Side-chain recognition between a minibinder and a DUF4488 protein

A phenylalanine in a loop of the target, a DUF4488 domain-containing protein from Bacteroidota, met two helices of a 76-residue minibinder at once. Beside it, the binder's second helix lay across a largely hydrophobic set of strands. All structures and outcomes here were computed by comparing predicted interfaces, and none was measured.

Target sequence: MKKIVLLVLATVLMSTTTKNAKPNFIGKWTGDDNKEVGYITFDKEGYASFEMQGQVLGGKEFDINGKKGKMTYVINTKTNPIQVDFIITNLDTGEEKRMLCIAEFIDKNTMNFALNFDNIRPKDFLSKDAIVLTREK

Starting binder: MSFFEALKRSAAQVKGNGGSIEKFEIFILYFFAYVFVEEVLGDDDDIEEALKLFEELLEEYEKFRRRKEEKRKKKQ

Predicted structure:
């Protein structure tokens, strides 16, 4: 009886020590061999963008074929691996599409990133398929 | 130039002498972002052209993976 109570208390104490700190995605990121080509940006206002050869896709408002859109991101840090969604919204219709990714920080300036071709959220990282993103100084 | 034109130029780099598995993987992230934008904002013709480009790149990607595996086997 006393040992069971101690196990319950230990379990409860470990549950109450969970940290609320978020990994910091905010910044400008590049791949190892794409330093010359492009960047992915997560901003403080919740917008994401992809830049390639000086052309920007995403952000608060962008134009494709005369139609206006935005690209936002949502992060769920309560999952392992972390879930990252890029959300494209048509500003005229409200239609949206989600790009379902996962992330894992190697350190504060380096993360593994992955997606599936079928847009089903990946469950884990395969070393051959992990995208390595490095924060630009 | 448009973002799609930038994609086509980057695809040529990935297929060429400068190609690598790492370039393929980061390019795929950009490609999917573009396709998703086009599904919401764009025209079906642009999506069809982008998907054709993607299929060609997948074939090149598999060639790189096979070559990498063959080199590992020869070192054993």
């Amino acid at each position: 009886m006393k040992k069971i109570v101690l196990l319950v208390l230990a379990t409860v104490l470990m549950s109450t020590t969970t940290k609320n700190a978020k990994p910091n995605f905010i910044g400008k990121w590049t791949g190892d061999d794409n330093k010359e080509v492009g960047y992915i940006t997560f901003d403080k206002e919740g917008y994401a963008s992809f830049e390639m050869q000086g052309q920007v896709l995403g952000g608060k408002e962008f134009d494709i074929n005369g139609k206006k859109g935005k690209m936002t991101y949502v992060i769920n840090t309560k999952t392992n691996p972390i879930q990252v969604d890029f959300i494209i919204t048509n500003l005229d219709t409200g239609e949206e599409k989600r790009m379902l990714c996962i992330a894992e920080f190697i350190d504060k300036n380096t993360m593994n990133f992955a997606l599936n071709f079928d847009n089903i959220r990946p469950k884990d990282f395969l070393s051959k398929d992990a995208i390595v993103l490095t924060r630009e100084k | 130039m448009s973002f799609f034109e930038a994609l086509k130029r980057s695809a040529a780099q990935v297929k060429g002498n400068g190609g690598s598995i790492e370039k393929f993987e980061i390019f795929i992230l950009y490609f999917f972002a573009y396709v998703f934008v086009e599904e919401v904002l764009g025209d079906d013709d642009d999506i069809e052209e982008a998907l054709k480009l993607f299929e060609e790149l997948l074939e090149e990607y598999e060639k790189f993976r096979r070559r990498k595996e063959e080199k590992r086997k020869k070192k054993q």

The first mutant combined V37A in helix 2 with F54Y in helix 3. The valine had touched target L57, F62, I64 and I88, and the phenylalanine had met the target's loop phenylalanine, F117. The pair ranked lower than the start. Y54 added a hydrogen bond to target D129, but A37 no longer reached L57 or I64, and the lost packing may have outweighed that gain.

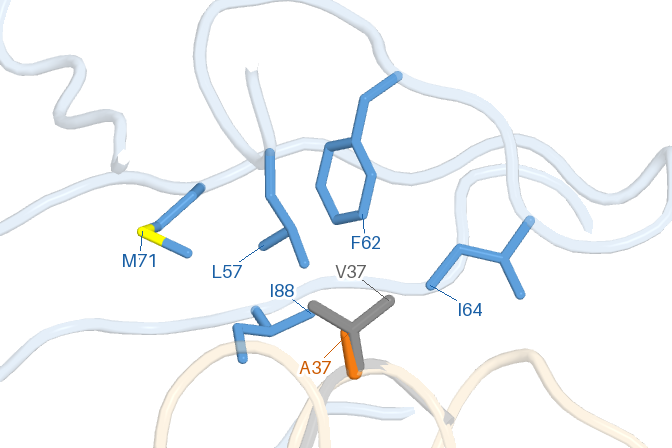
V37A near target L57, F62, I64 and I88, with the old side chain gray, the new one orange and target residues blue. Each close-up shows one of several predicted models, with close polar atoms joined by dashes; only those that persist from model to model count as bonds in the text.

L41Y replaced a helix 2 leucine nestled among target F62, I64, K67, K68, G69 and N90. It scored far below the start. No reliable pose emerged, perhaps because the longer, rigid ring did not fit.

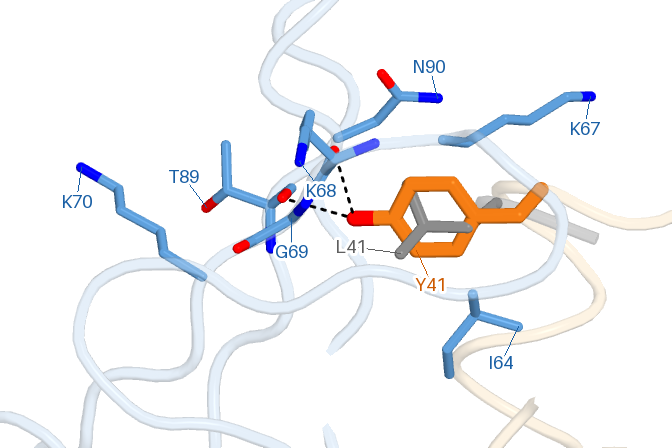
L41Y near target I64, K67, G69 and N90.

F36A removed a helix 2 ring from target I88, K97, R98, M99 and N119, while L58M altered a helix 3 contact with target F117. Together they were predicted to be tolerated, ranking level with the start, and were not kept. A36 still touched K97 and M99, and M58 retained F117, suggesting that the ring was dispensable in this pairing.

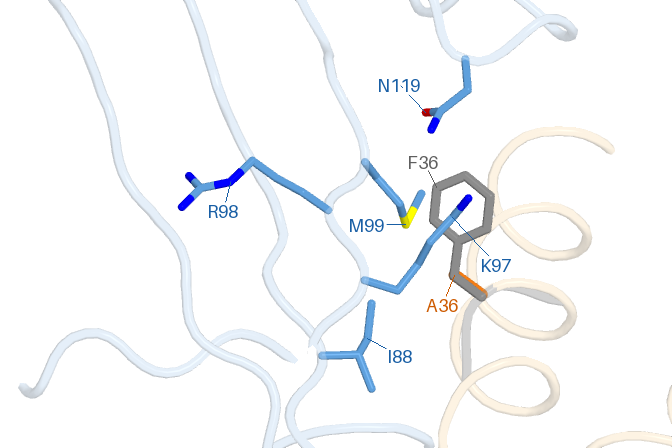
F36A near target I88, K97 and M99.

K23R changed a helix 2 lysine that grazed target D33 and N34, and L58Y replaced the leucine against target F117. This mutant ranked lower than the start. R23 reached target V37, but Y58 made no lasting contact, so weaker packing around F117 may have been responsible.

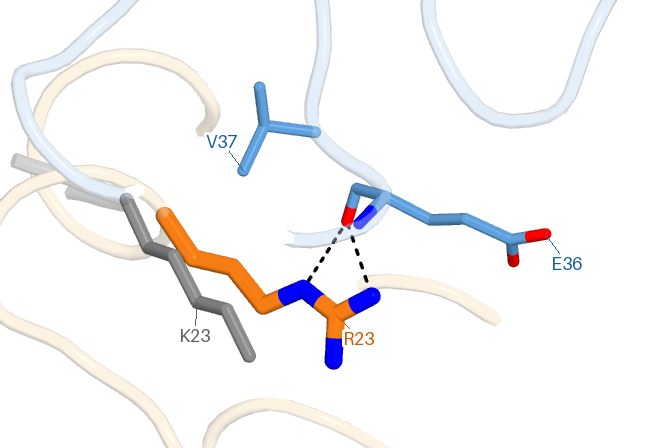
K23R near target E36 and V37, with the old binder overlaid on the new pose.

Y30Q and V40E both lay in helix 2. The tyrosine had covered target I40, F50 and M52 and hydrogen-bonded to the Y39 backbone; the valine had touched target I88, N90, E95 and K97. The combination was predicted to be severely damaging relative to the start, and the binder could not be placed with confidence. Either polar replacement could have disrupted hydrophobic packing.

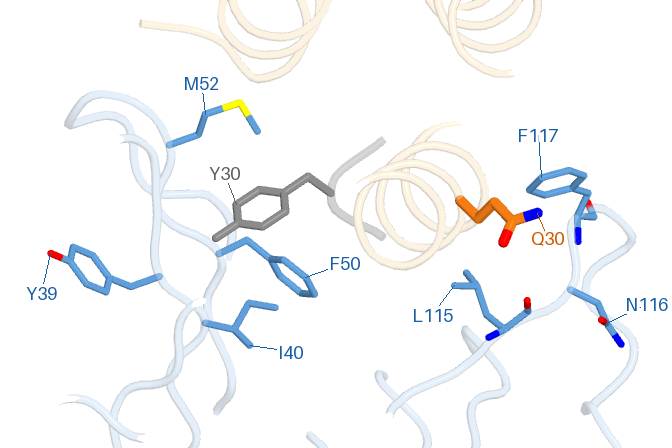
Y30Q overlaid on the earlier pose, near target Y39, I40, F50 and M52.

F32Y added a hydroxyl to the helix 2 ring resting on target M99, L115 and F117. It scored above the start and became the best design so far. Y32 kept the same partners, while binder Y30 gained a hydrogen bond to the backbone of target G38. The benefit may have come from a small shift in seating.

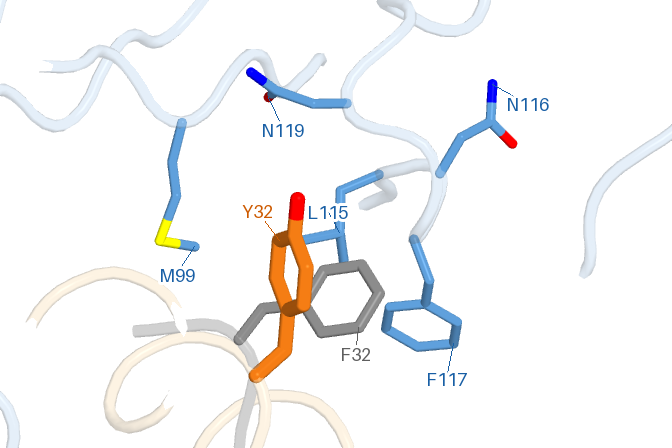
F32Y near target M99, L115 and F117.

On that background, E25T replaced a helix 2 glutamate close to target D129, and L29I reshaped a leucine touching target F113, L115 and I131. The pair was predicted to be advantageous and was carried forward. T25 lay against D129 and I131, I29 exchanged F113 for F117, and binder Y32 and E62 gained a hydrogen bond to the target N119 backbone and a salt bridge to target K128, respectively. Relief of repulsion between the acids plausibly helped, although neither change was tested alone.

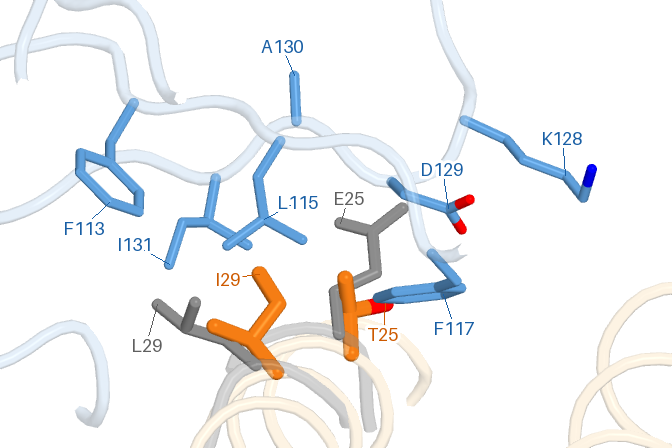
L29I and E25T near target L115, F117, D129 and I131.

F36Y and L41A revisited the ring beside target K97 and M99 and the leucine beside target F62 and I64. The mutant ranked far lower than the best design so far and gave no dependable pose. Losing the leucine's packing was a plausible cause, though the added hydroxyl could also have interfered.

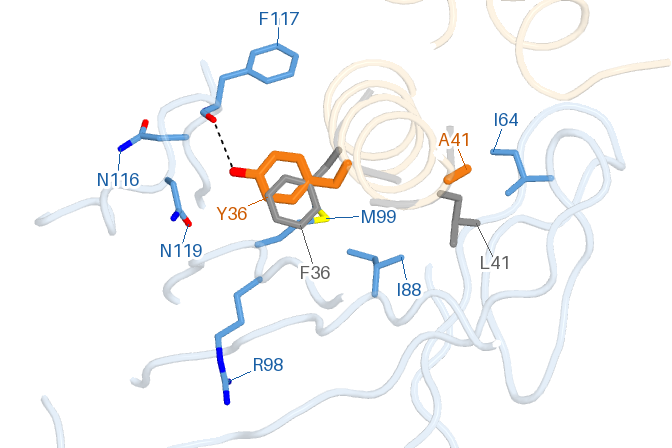
F36Y and L41A near target I64, I88, M99 and N119.

L7Y enlarged a helix 1 residue touching target M52, and D43I replaced a loop aspartate that skimmed target K67. Their predicted effect was to destabilize the complex greatly. I43 reached target I64, but Y7 found no stable partner and binder F3 lost target F50 and M52, suggesting that helix 1 had been displaced.

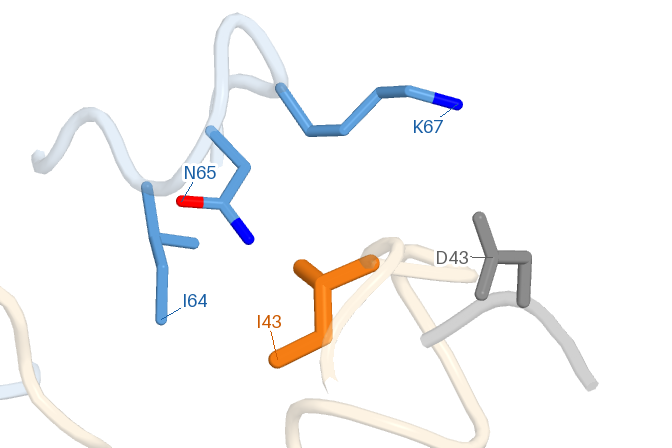
D43I near target I64, N65 and K67, with the old binder overlaid on the new pose.

F3A removed a helix 1 ring spanning target F50, E51, M52, Q55, V56 and L57. With it came R65V in helix 3, where arginine had hydrogen-bonded to the target K128 backbone. The result scored below the best design so far. A3 only brushed Q55, and V65 touched K128 without the bond; either loss could have mattered.

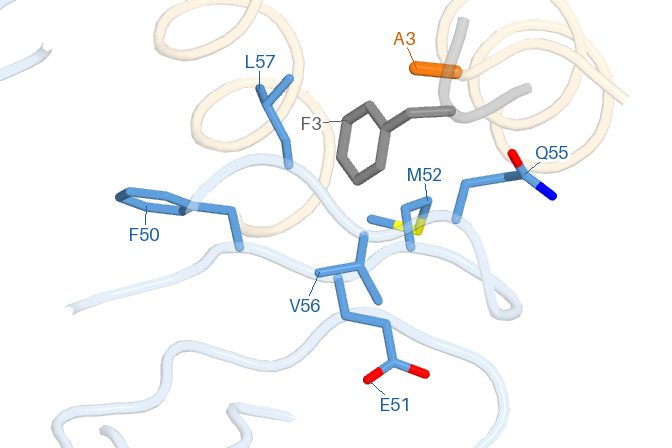
F3A near target F50, M52, Q55 and L57.

In helix 2, A33E replaced an alanine facing target F50 and M99, and L41I altered the leucine against target F62 and I64. This mutant ranked far lower, with its placement unresolved. Burying a charge in the alanine's small space was probably costly, but isoleucine's different branching may also have contributed.

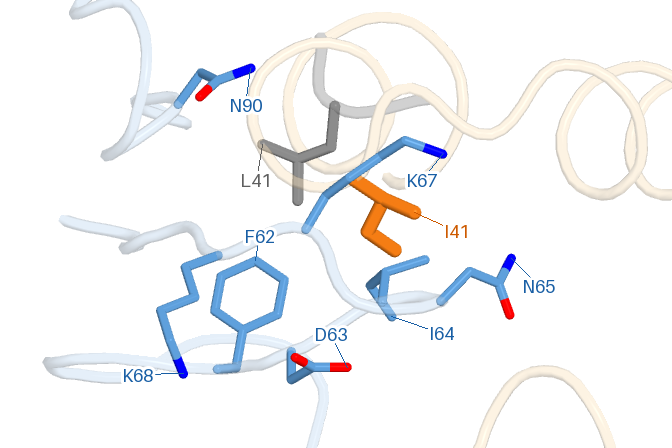
L41I overlaid on the earlier pose, near target F62, I64 and N90.

Y34W enlarged a helix 2 ring that leaned on target L57. The change was predicted to be damaging. Tryptophan scarcely reached L57, suggesting that its shape suited this surface less well despite its greater area.

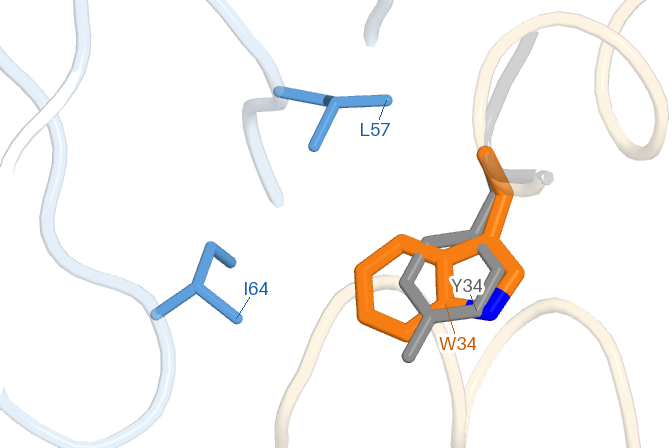
Y34W near target L57 and I64.

S10E lengthened a helix 1 residue hydrogen-bonded to target Q53, while F27V shortened a helix 2 residue touching target M52. The pair ranked higher and joined F32Y, E25T and L29I in the best design so far. E10 kept the hydrogen bond and lay along M52 and Q53, whereas V27 had no persistent contact. Glutamate may have taken over the ring's packing, but the two effects were not separated.

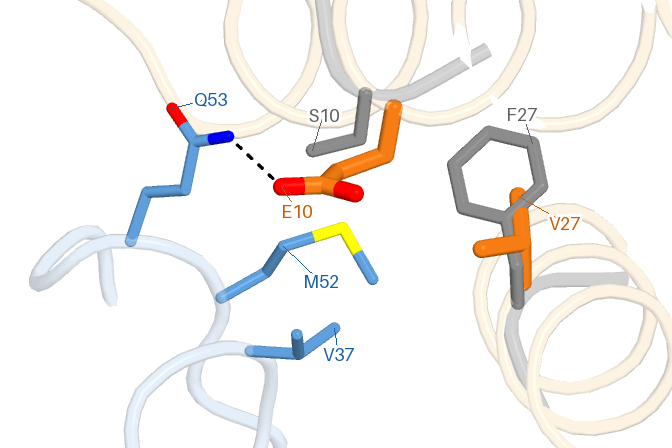
S10E and F27V near target V37, M52 and Q53.

S20T in a loop and E55Q in helix 3 changed residues that lacked any consistent target contact. The mutant scored far below the best design so far. Neither new residue engaged the target, and the contacts left the result unexplained.

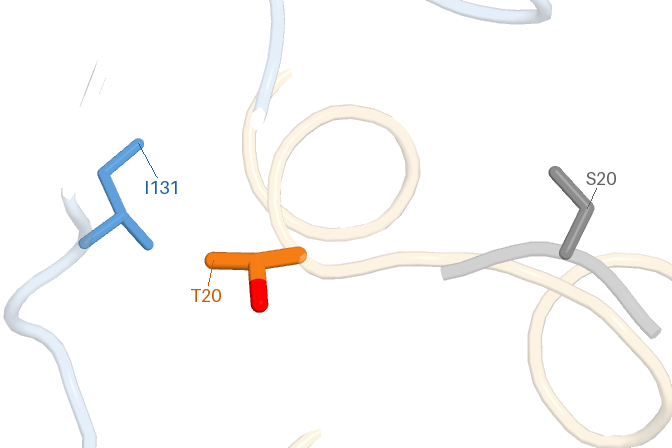
S20T and target I131, with the old binder overlaid on the new pose.

Y32D replaced the tyrosine on target M99, L115 and F117, and R65L replaced the arginine bonded to the target K128 backbone. They were predicted to destabilize the complex severely, and no trustworthy pose was found. A short, charged aspartate probably suited the hydrophobic patch poorly, and leucine could not supply arginine's hydrogen bond.

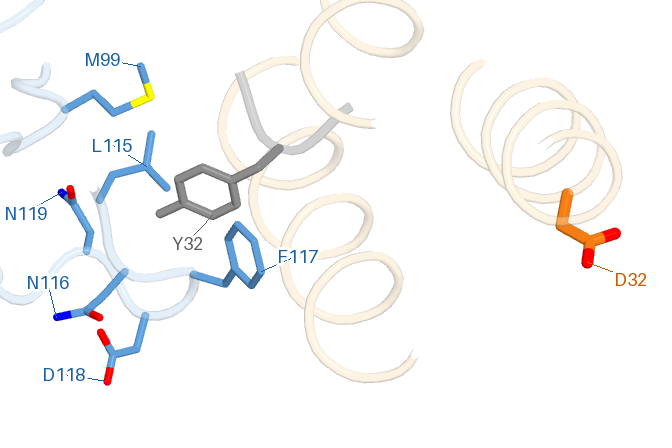
Y32D overlaid on the earlier pose, near target M99, L115, F117 and N119.

I26M changed a helix 2 residue touching target G31 and I131, alongside L53F at a helix 3 position without a regular target partner. The ranking was essentially unchanged, and neither was retained. M26 additionally reached target T30 and V37 while F53 stayed unengaged; the loss of binder T25's contact with target D129 may have offset any gain.

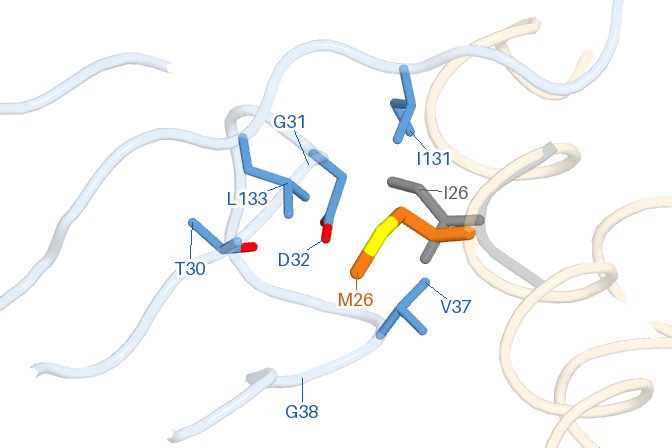
I26M near target T30, G31, V37 and I131.

V40A trimmed the valine against target I88, N90 and K97, and D43E extended the loop aspartate near target K67. This mutant ranked lower than the best design so far. E43 touched target N65, but A40 lost N90 and binder E39 lost its salt bridge to K97, suggesting a looser fit at this end of helix 2.

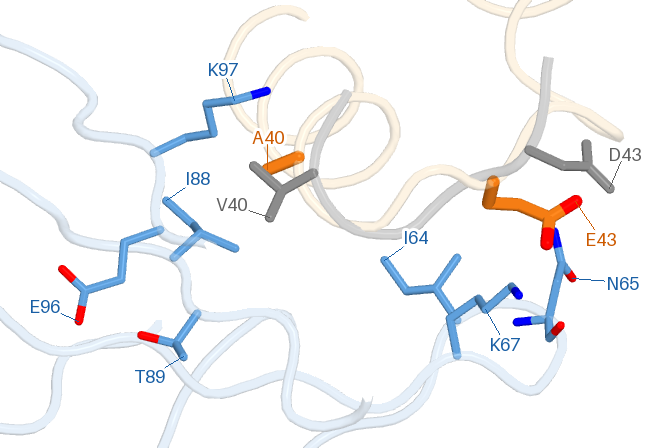
V40A and D43E near target N65, K67, I88 and K97.

The best design overall carried S10E, E25T, F27V, L29I and F32Y. It ranked far higher than the start, with a confidently predicted interface.

Final binder: MSFFEALKREAAQVKGNGGSIEKFTIVIIYFYAYVFVEEVLGDDDDIEEALKLFEELLEEYEKFRRRKEEKRKKKQ

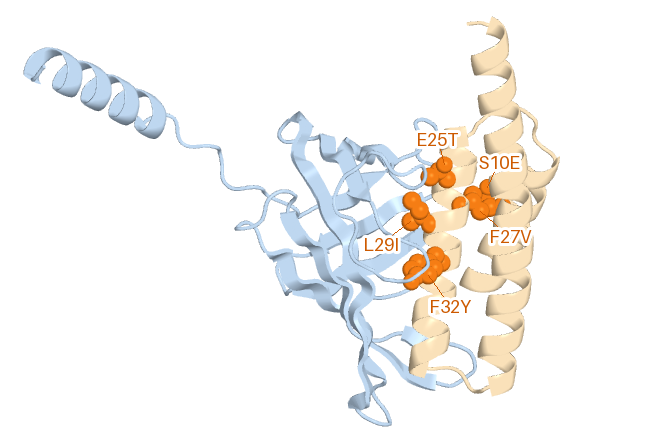
The final complex, with the target pale blue, the binder pale orange and side chains that differ from the start as orange spheres.

The predictions favored a binder whose second helix presented well-fitted, largely hydrophobic side chains to the target's strands: tyrosines at 30 and 34, a small alanine at 33, valines at 37 and 40, and leucine at 41. Every mutant that replaced that leucine ranked far lower. Binder Y32 against target M99, L115 and F117 was the only gain traced to a single change, whereas the ring at binder position 36 appeared dispensable in one pairing.

Around this core, the favored binder kept F3 and L7 on target M52, placed E10 beside target Q53 with valine at 27, paired a neutral T25 near target D129 with I29, and retained R65 at target K128. With the caution that most changes came in pairs, the predictions argued against charges on the hydrophobic face, an acid beside target D129, trimming the valines at 37 and 40, and bulkier aromatic side chains at binder positions 7, 34, 41 and 58.